Scientist: The target is bacterial large ribosomal subunit protein bL9: MDLILKEDVEKLGNAGQHVKVKGGFARNYLLPQGLAVEANSGNLKAMEQHLANRAKRLAALKADAEAQAAELSKVRLTFVRKVGEEGKLFGSVTVSDVSKELINNRHFQIDKHKIHMDMPLKTVGEHKMHIKLHPEVTAEFTVEIQAEAEEKAVEPQEDSEAQPE

The starting minibinder has 85 residues: SDRVLTDEEVAEELRRQRRVVFRAQRRAIRRAARRNAGASAERRARISFEIHMRYLSIIDDLEVLMLSKDPRKVREAREIVRRLQ

Predicted complex (target, then binder):
């Protein structure tokens, strides 16, 4: 028997789904409990349009996230920091630092809480970062931390030699 | 109040919202059944299905609002649900 579910039914389907079930199950449980309605051509057509509209709206949300992910994949953020021994920063680059750069200077509309960073970045080099823009869309971008130049040329200049001349 | 929800918190809230919507749907269908007890079986079935479609539309709207994760849109979704209770 072809039915349209009126609400979520565990192990059978979600509200709005067209399901095929044994006639006894339909007549003794689903229909009497108000959990489903018989699928006639009019109801089935209306449900198909509803599902298409829902799919379209959800696809638009995902497409927006995918477009943003494509733009983020081209992003390489550069931070210059003072370093100590073995490329370790005296401080760190935090999720707030990364987020501010993306929002303020690269003009992305992102939520810093979606940036995956277990710990602040504490070493020089490339770090691949991930941000979740949508349940099914994760963007990847690069953060590069460079050491600040620490040594200046010393100018051991000649002593002044006054030559008249 | 305006913090961004985690994916798990959004999923849990959507499950809660669906339960509220389904309870409201059942109440609306019962009220319509009483008001239309004298109508033909075909008319009663039509009214019931129209109510069902209306509440599915509400579920879709809630899903879009919650998946945006925008705190303003999450507040809007919660307000819609509160009015159904």

Where do they meet?

Colleague: The binder's second helix lies along a target helix bearing M47, H50, R54 and R57. Its first helix reaches the target loop containing K6, E7 and D8, and its N-terminal end lies by target D111, K114 and K132. All structures and mutation effects here are inferred from computed predictions, not measured.

Scientist: What does F to M at position 22, in the binder's first helix, do?

Colleague: It is predicted to impair binding. Phenylalanine rests against target E7, D8 and A15, and flexible methionine may cover that loop less well. The mutant cannot be placed reliably, so its contacts are unknown.

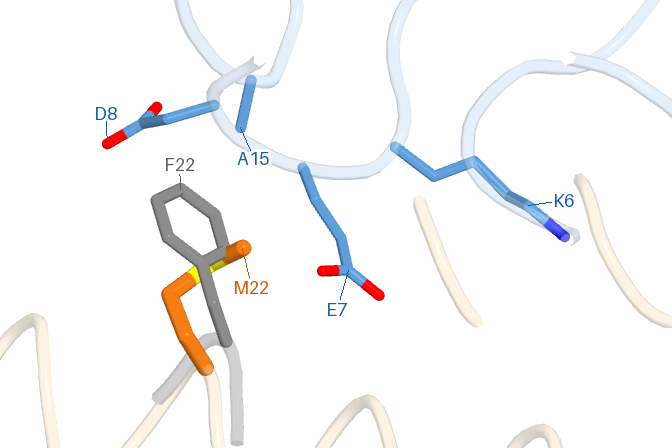
F to M at position 22, with the old side chain gray, the new one orange, and target K6, E7, D8 and A15 blue. Throughout, dashed lines are the polar contacts of just the one model drawn; some don't hold up in repeat predictions, and the text doesn't count them.

Scientist: And M to L at position 53 with E to S at position 63, in the second helix?

Colleague: Predicted binding hardly changes. Leucine keeps methionine's contacts with target M47 and H50 and adds A46, while serine gives up glutamate's salt bridge to target R54 and contact with L58. The binder also shifts, so gains and losses may cancel. Neither mutation is kept.

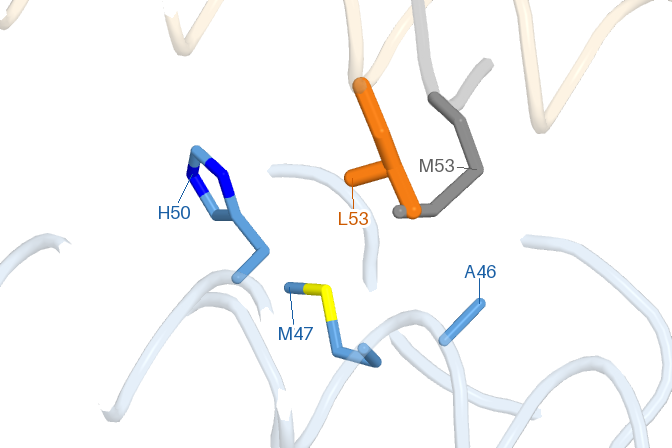
M to L at position 53, beside target A46, M47 and H50.

Scientist: What about E to L at position 63?

Colleague: The modelled interaction gets much weaker, and the placement becomes uncertain. Leucine cannot pair with target R54, but the serine mutant also lacks that bridge and holds up. Perhaps a greasy side chain is less welcome here, or L53 compensates in that pair.

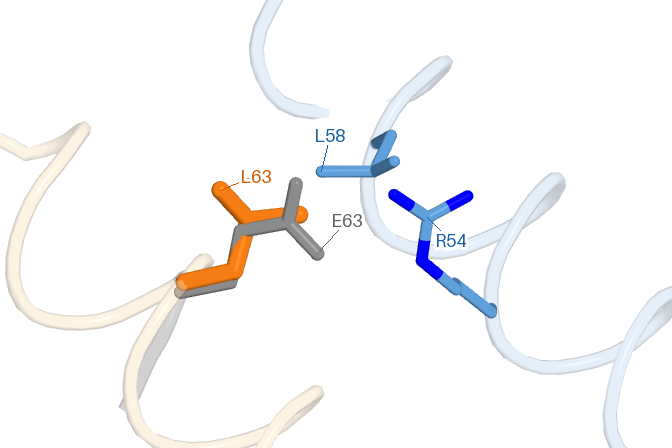
E to L at position 63, overlaid on the earlier design's pose, with target R54 and L58.

Scientist: Suppose we combine R to E at position 18 and S to E at position 48, in the first and second helices?

Colleague: Predicted binding suffers, with no dependable pose. Originally, arginine pairs with target D8 and serine hydrogen-bonds to target K6. An acid facing D8 could be repelled, though either mutation may be responsible.

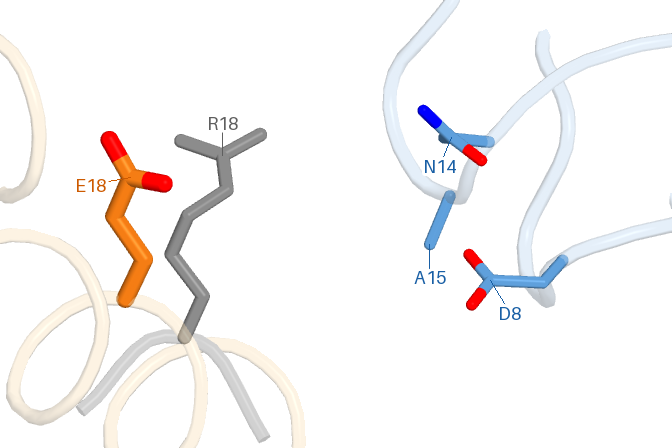
R to E at position 18, near target D8, N14 and A15.

Scientist: How does F to Y at position 22 fare?

Colleague: The modelled interaction weakens, and the mutant's contacts are unresolved. Tyrosine retains the ring, but its hydroxyl may be awkward to accommodate against target E7, D8 and A15. The starting design stays.

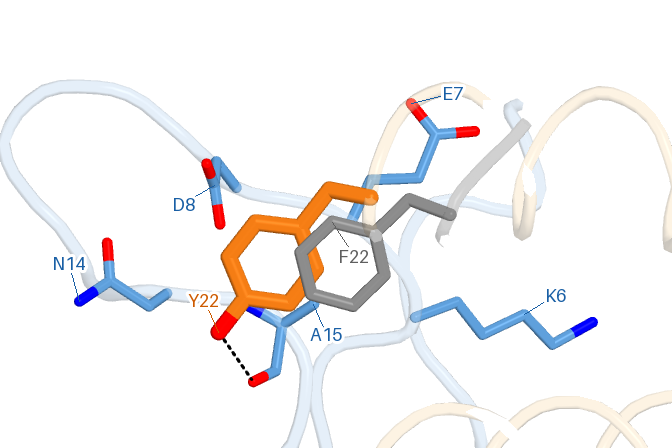
F to Y at position 22, with target K6, E7, D8, N14 and A15.

Scientist: And K to R at position 69, in the loop after the second helix?

Colleague: That is predicted to improve binding greatly, giving the best design so far. Lysine only grazes target K114, while arginine also brushes K132, L133 and H134. Its broad, flat end may suit that surface, but such light contacts don't explain so large a gain.

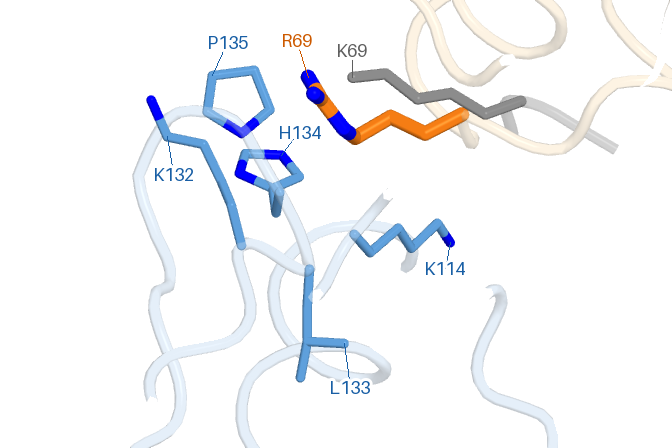
K to R at position 69, with target K114, K132, L133, H134 and P135.

Scientist: Building on that, what about D to E at position 70, in the same loop?

Colleague: The modelled interaction is about as strong, so aspartate stays. It has no persistent partner, and the longer glutamate only just reaches target K114, probably too loosely to matter.

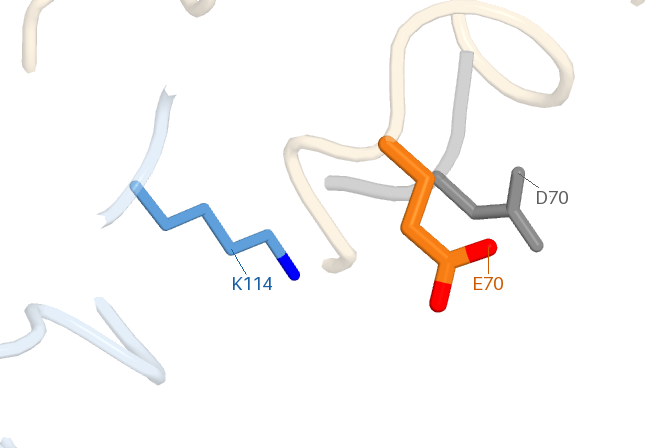
D to E at position 70, near target K114.

Scientist: What comes of V to I at position 64, in the second helix?

Colleague: Predicted binding is essentially unchanged. Valine already leans on target R57, and isoleucine's extra carbon reaches L58 without evident benefit. Valine remains.

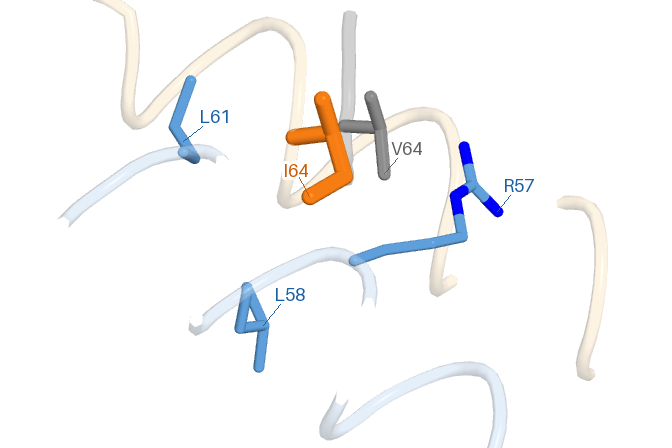
V to I at position 64, facing target R57, L58 and L61.

Scientist: And F to K at position 22 with H to Y at position 52, in the second helix?

Colleague: Together they weaken the modelled interaction. Lysine merely skims target K6, abandoning phenylalanine's packing. Tyrosine still lies against K6 but loses histidine's hydrogen bond to the target L5 backbone. Binder R18 and Q25 also lose their links to that loop. Removing F22 is a plausible cause, given the earlier mutants, but it isn't isolated here.

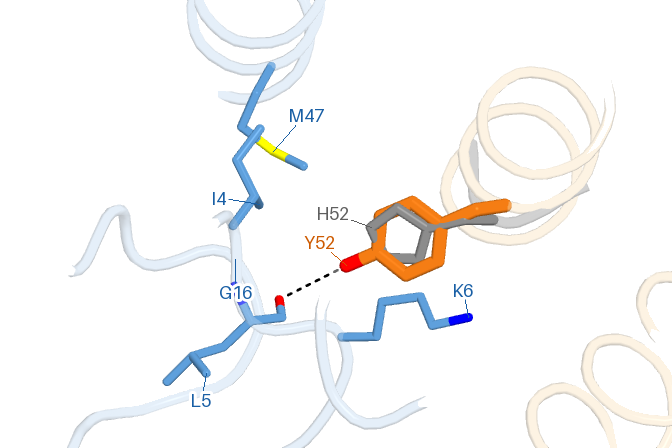
H to Y at position 52, among target I4, L5, K6, G16 and M47.

Scientist: What about F to N at position 49 with D to M at position 61, both in the second helix?

Colleague: They are predicted to impair binding severely, leaving no trustworthy pose. Phenylalanine covers target I4, V37, N43 and M47, a mostly hydrophobic patch that small, polar asparagine probably suits poorly. Methionine also cannot replace aspartate's salt bridge to target R57. Either loss could dominate.

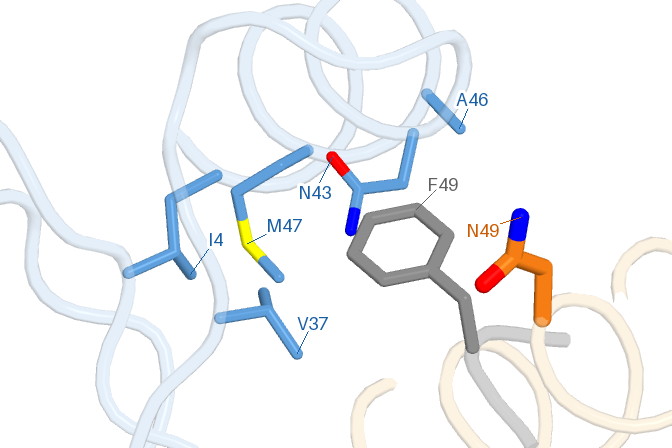
F to N at position 49, with target I4, V37, N43, A46 and M47.

Scientist: In that same helix, how about H to F at position 52 with D to T at position 60?

Colleague: The modelled interaction gets stronger, and both join R69 in the best design so far. Phenylalanine trades histidine's hydrogen bond for broader packing against target I4, L5, K6 and M47. Threonine loses the salt bridge to target R54 but still touches it, keeps the hydrogen bond to H50 and reaches R57. Added nonpolar contact may explain the gain, though the credit belongs to the pair.

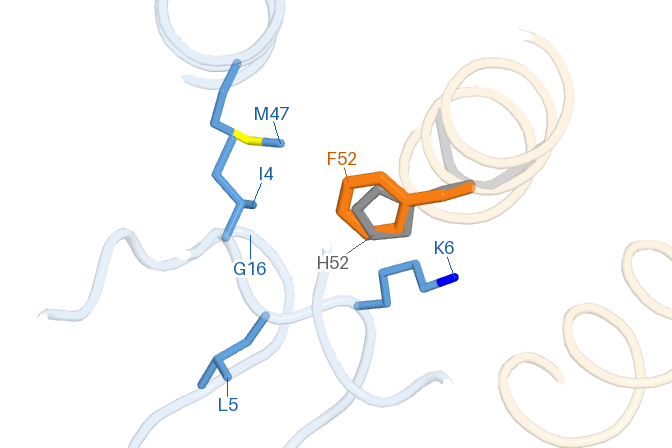
H to F at position 52, among target I4, L5, K6, G16 and M47.

Scientist: And S to Q at position 68, at that helix's end?

Colleague: It makes little difference to predicted binding. Serine lightly meets target L61 and K114, whereas glutamine settles against L61, apparently for no net gain. Serine stays.

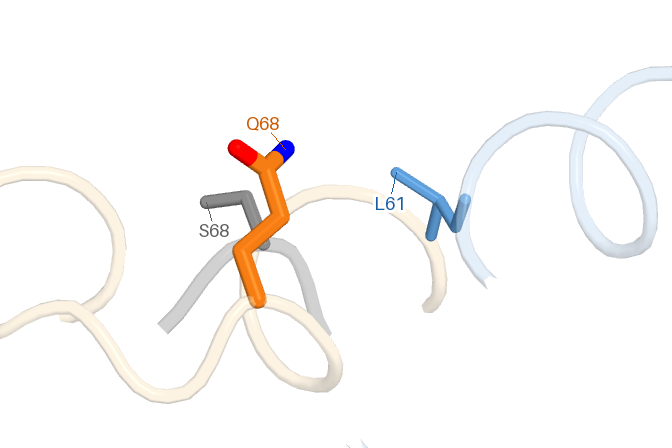
S to Q at position 68, beside target L61.

Scientist: What does R to P at position 26, in the first helix, do?

Colleague: It is expected to impair binding. The salt bridge to target E7 disappears, and binder F22 comes away from target E7 and D8. Proline lacks a backbone amide hydrogen, so it may also distort the helix.

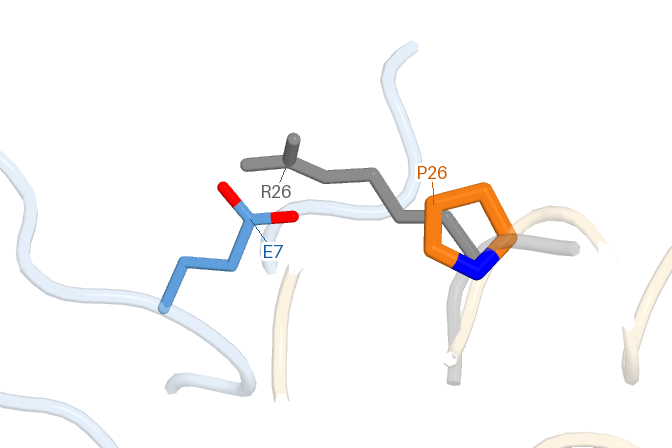
R to P at position 26, opposite target E7.

Scientist: And D to K at position 2, in the N-terminal loop, with F to E at position 52?

Colleague: The modelled interaction becomes far weaker. Lysine loses aspartate's faint contact with target D111. Glutamate only grazes target K6 and V37 where phenylalanine packed broadly, and binder R18 and F22 lose contacts with the target's acidic loop. A charge in a hydrophobic patch is the likelier cause, although the mutations aren't separated.

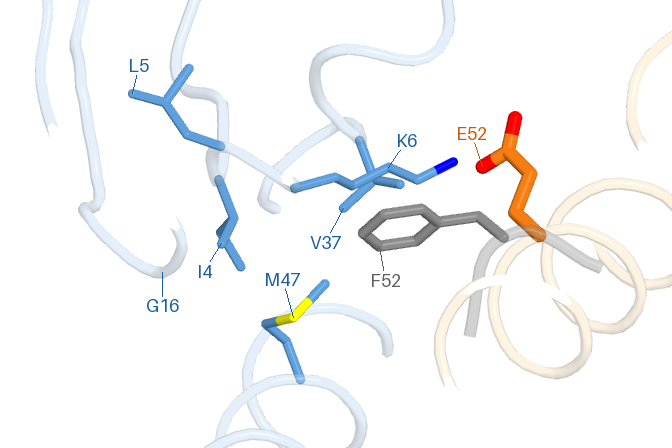
F to E at position 52, with target I4, L5, K6, V37 and M47.

Scientist: How about R to L at position 69?

Colleague: It is predicted to improve binding, making this the best design so far. Arginine's glancing contacts give way to packing against target K132, H134 and P135. A lysine's carbon chain and those rings offer nonpolar surface, which plausibly suits leucine. Binder L67 and P71 gain contacts with target P135 and D111, respectively, while binder V4 leaves D111 and binder V64 leaves target L61.

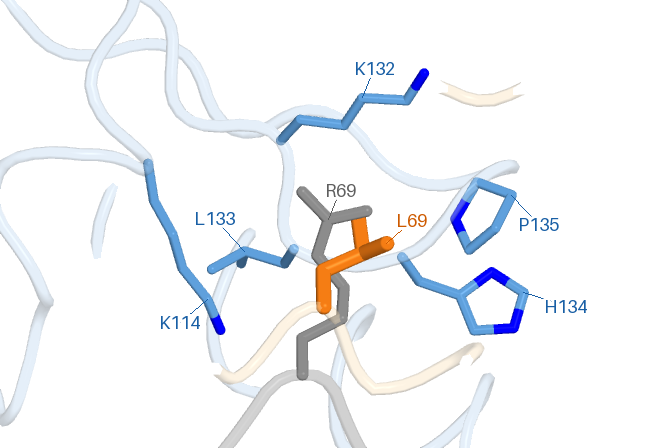
R to L at position 69, with target K114, K132, L133, H134 and P135.

Scientist: And L to F at position 69?

Colleague: The modelled interaction holds level. Phenylalanine meets the same target K132, H134 and P135, suggesting that leucine is already large enough, and leucine stays.

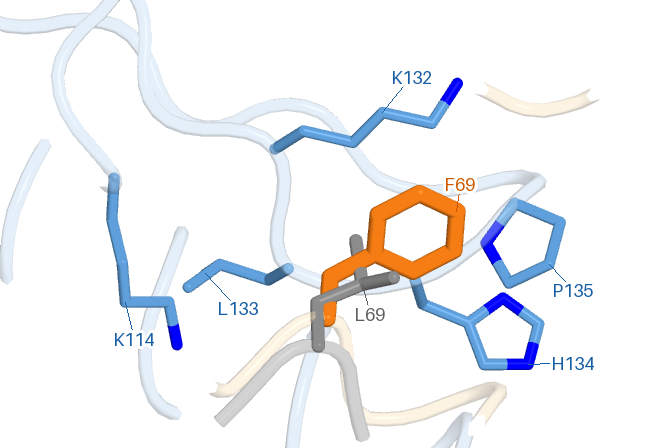
L to F at position 69, with target K114, K132, L133, H134 and P135.

Scientist: Which design is best overall?

Colleague: The one carrying F52, T60 and L69, predicted to bind far better than the start: SDRVLTDEEVAEELRRQRRVVFRAQRRAIRRAARRNAGASAERRARISFEIFMRYLSIITDLEVLMLSLDPRKVREAREIVRRLQ

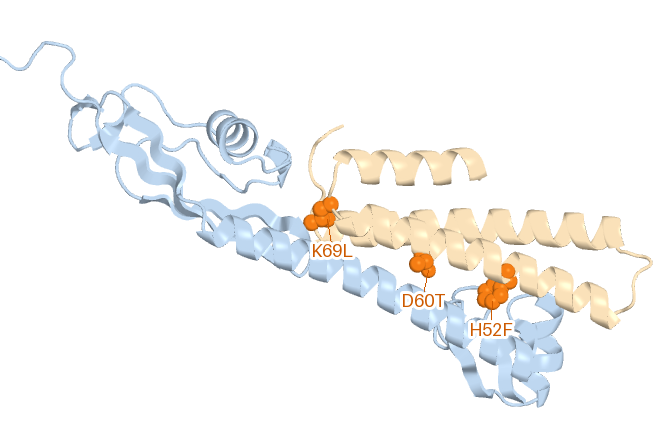
The final complex, with the target pale blue, the binder pale orange and side chains that differ from the start as orange spheres.

Scientist: So what does this target want from a binder?

Colleague: The predictions favor a hydrophobic face of binder F49, F52, M53 and L56 around target I4, V37 and M47, with binder T60 hydrogen-bonding to target H50. They also favor phenylalanine at binder position 22 against the acidic loop, and leucine or phenylalanine at 69 against target K132, H134 and P135. Complementary charges surround this packing: binder R18 and R26 meet target D8 and E7, while binder D7, D61 and E63 meet target K132, R57 and R54.

They argue against replacing binder F22, or putting proline at 26 or leucine at 63. Paired mutations suggest, less firmly, avoiding asparagine at 49 and acids at 18 or 52. Extra bulk at 64, 68 or 70 brings no predicted benefit.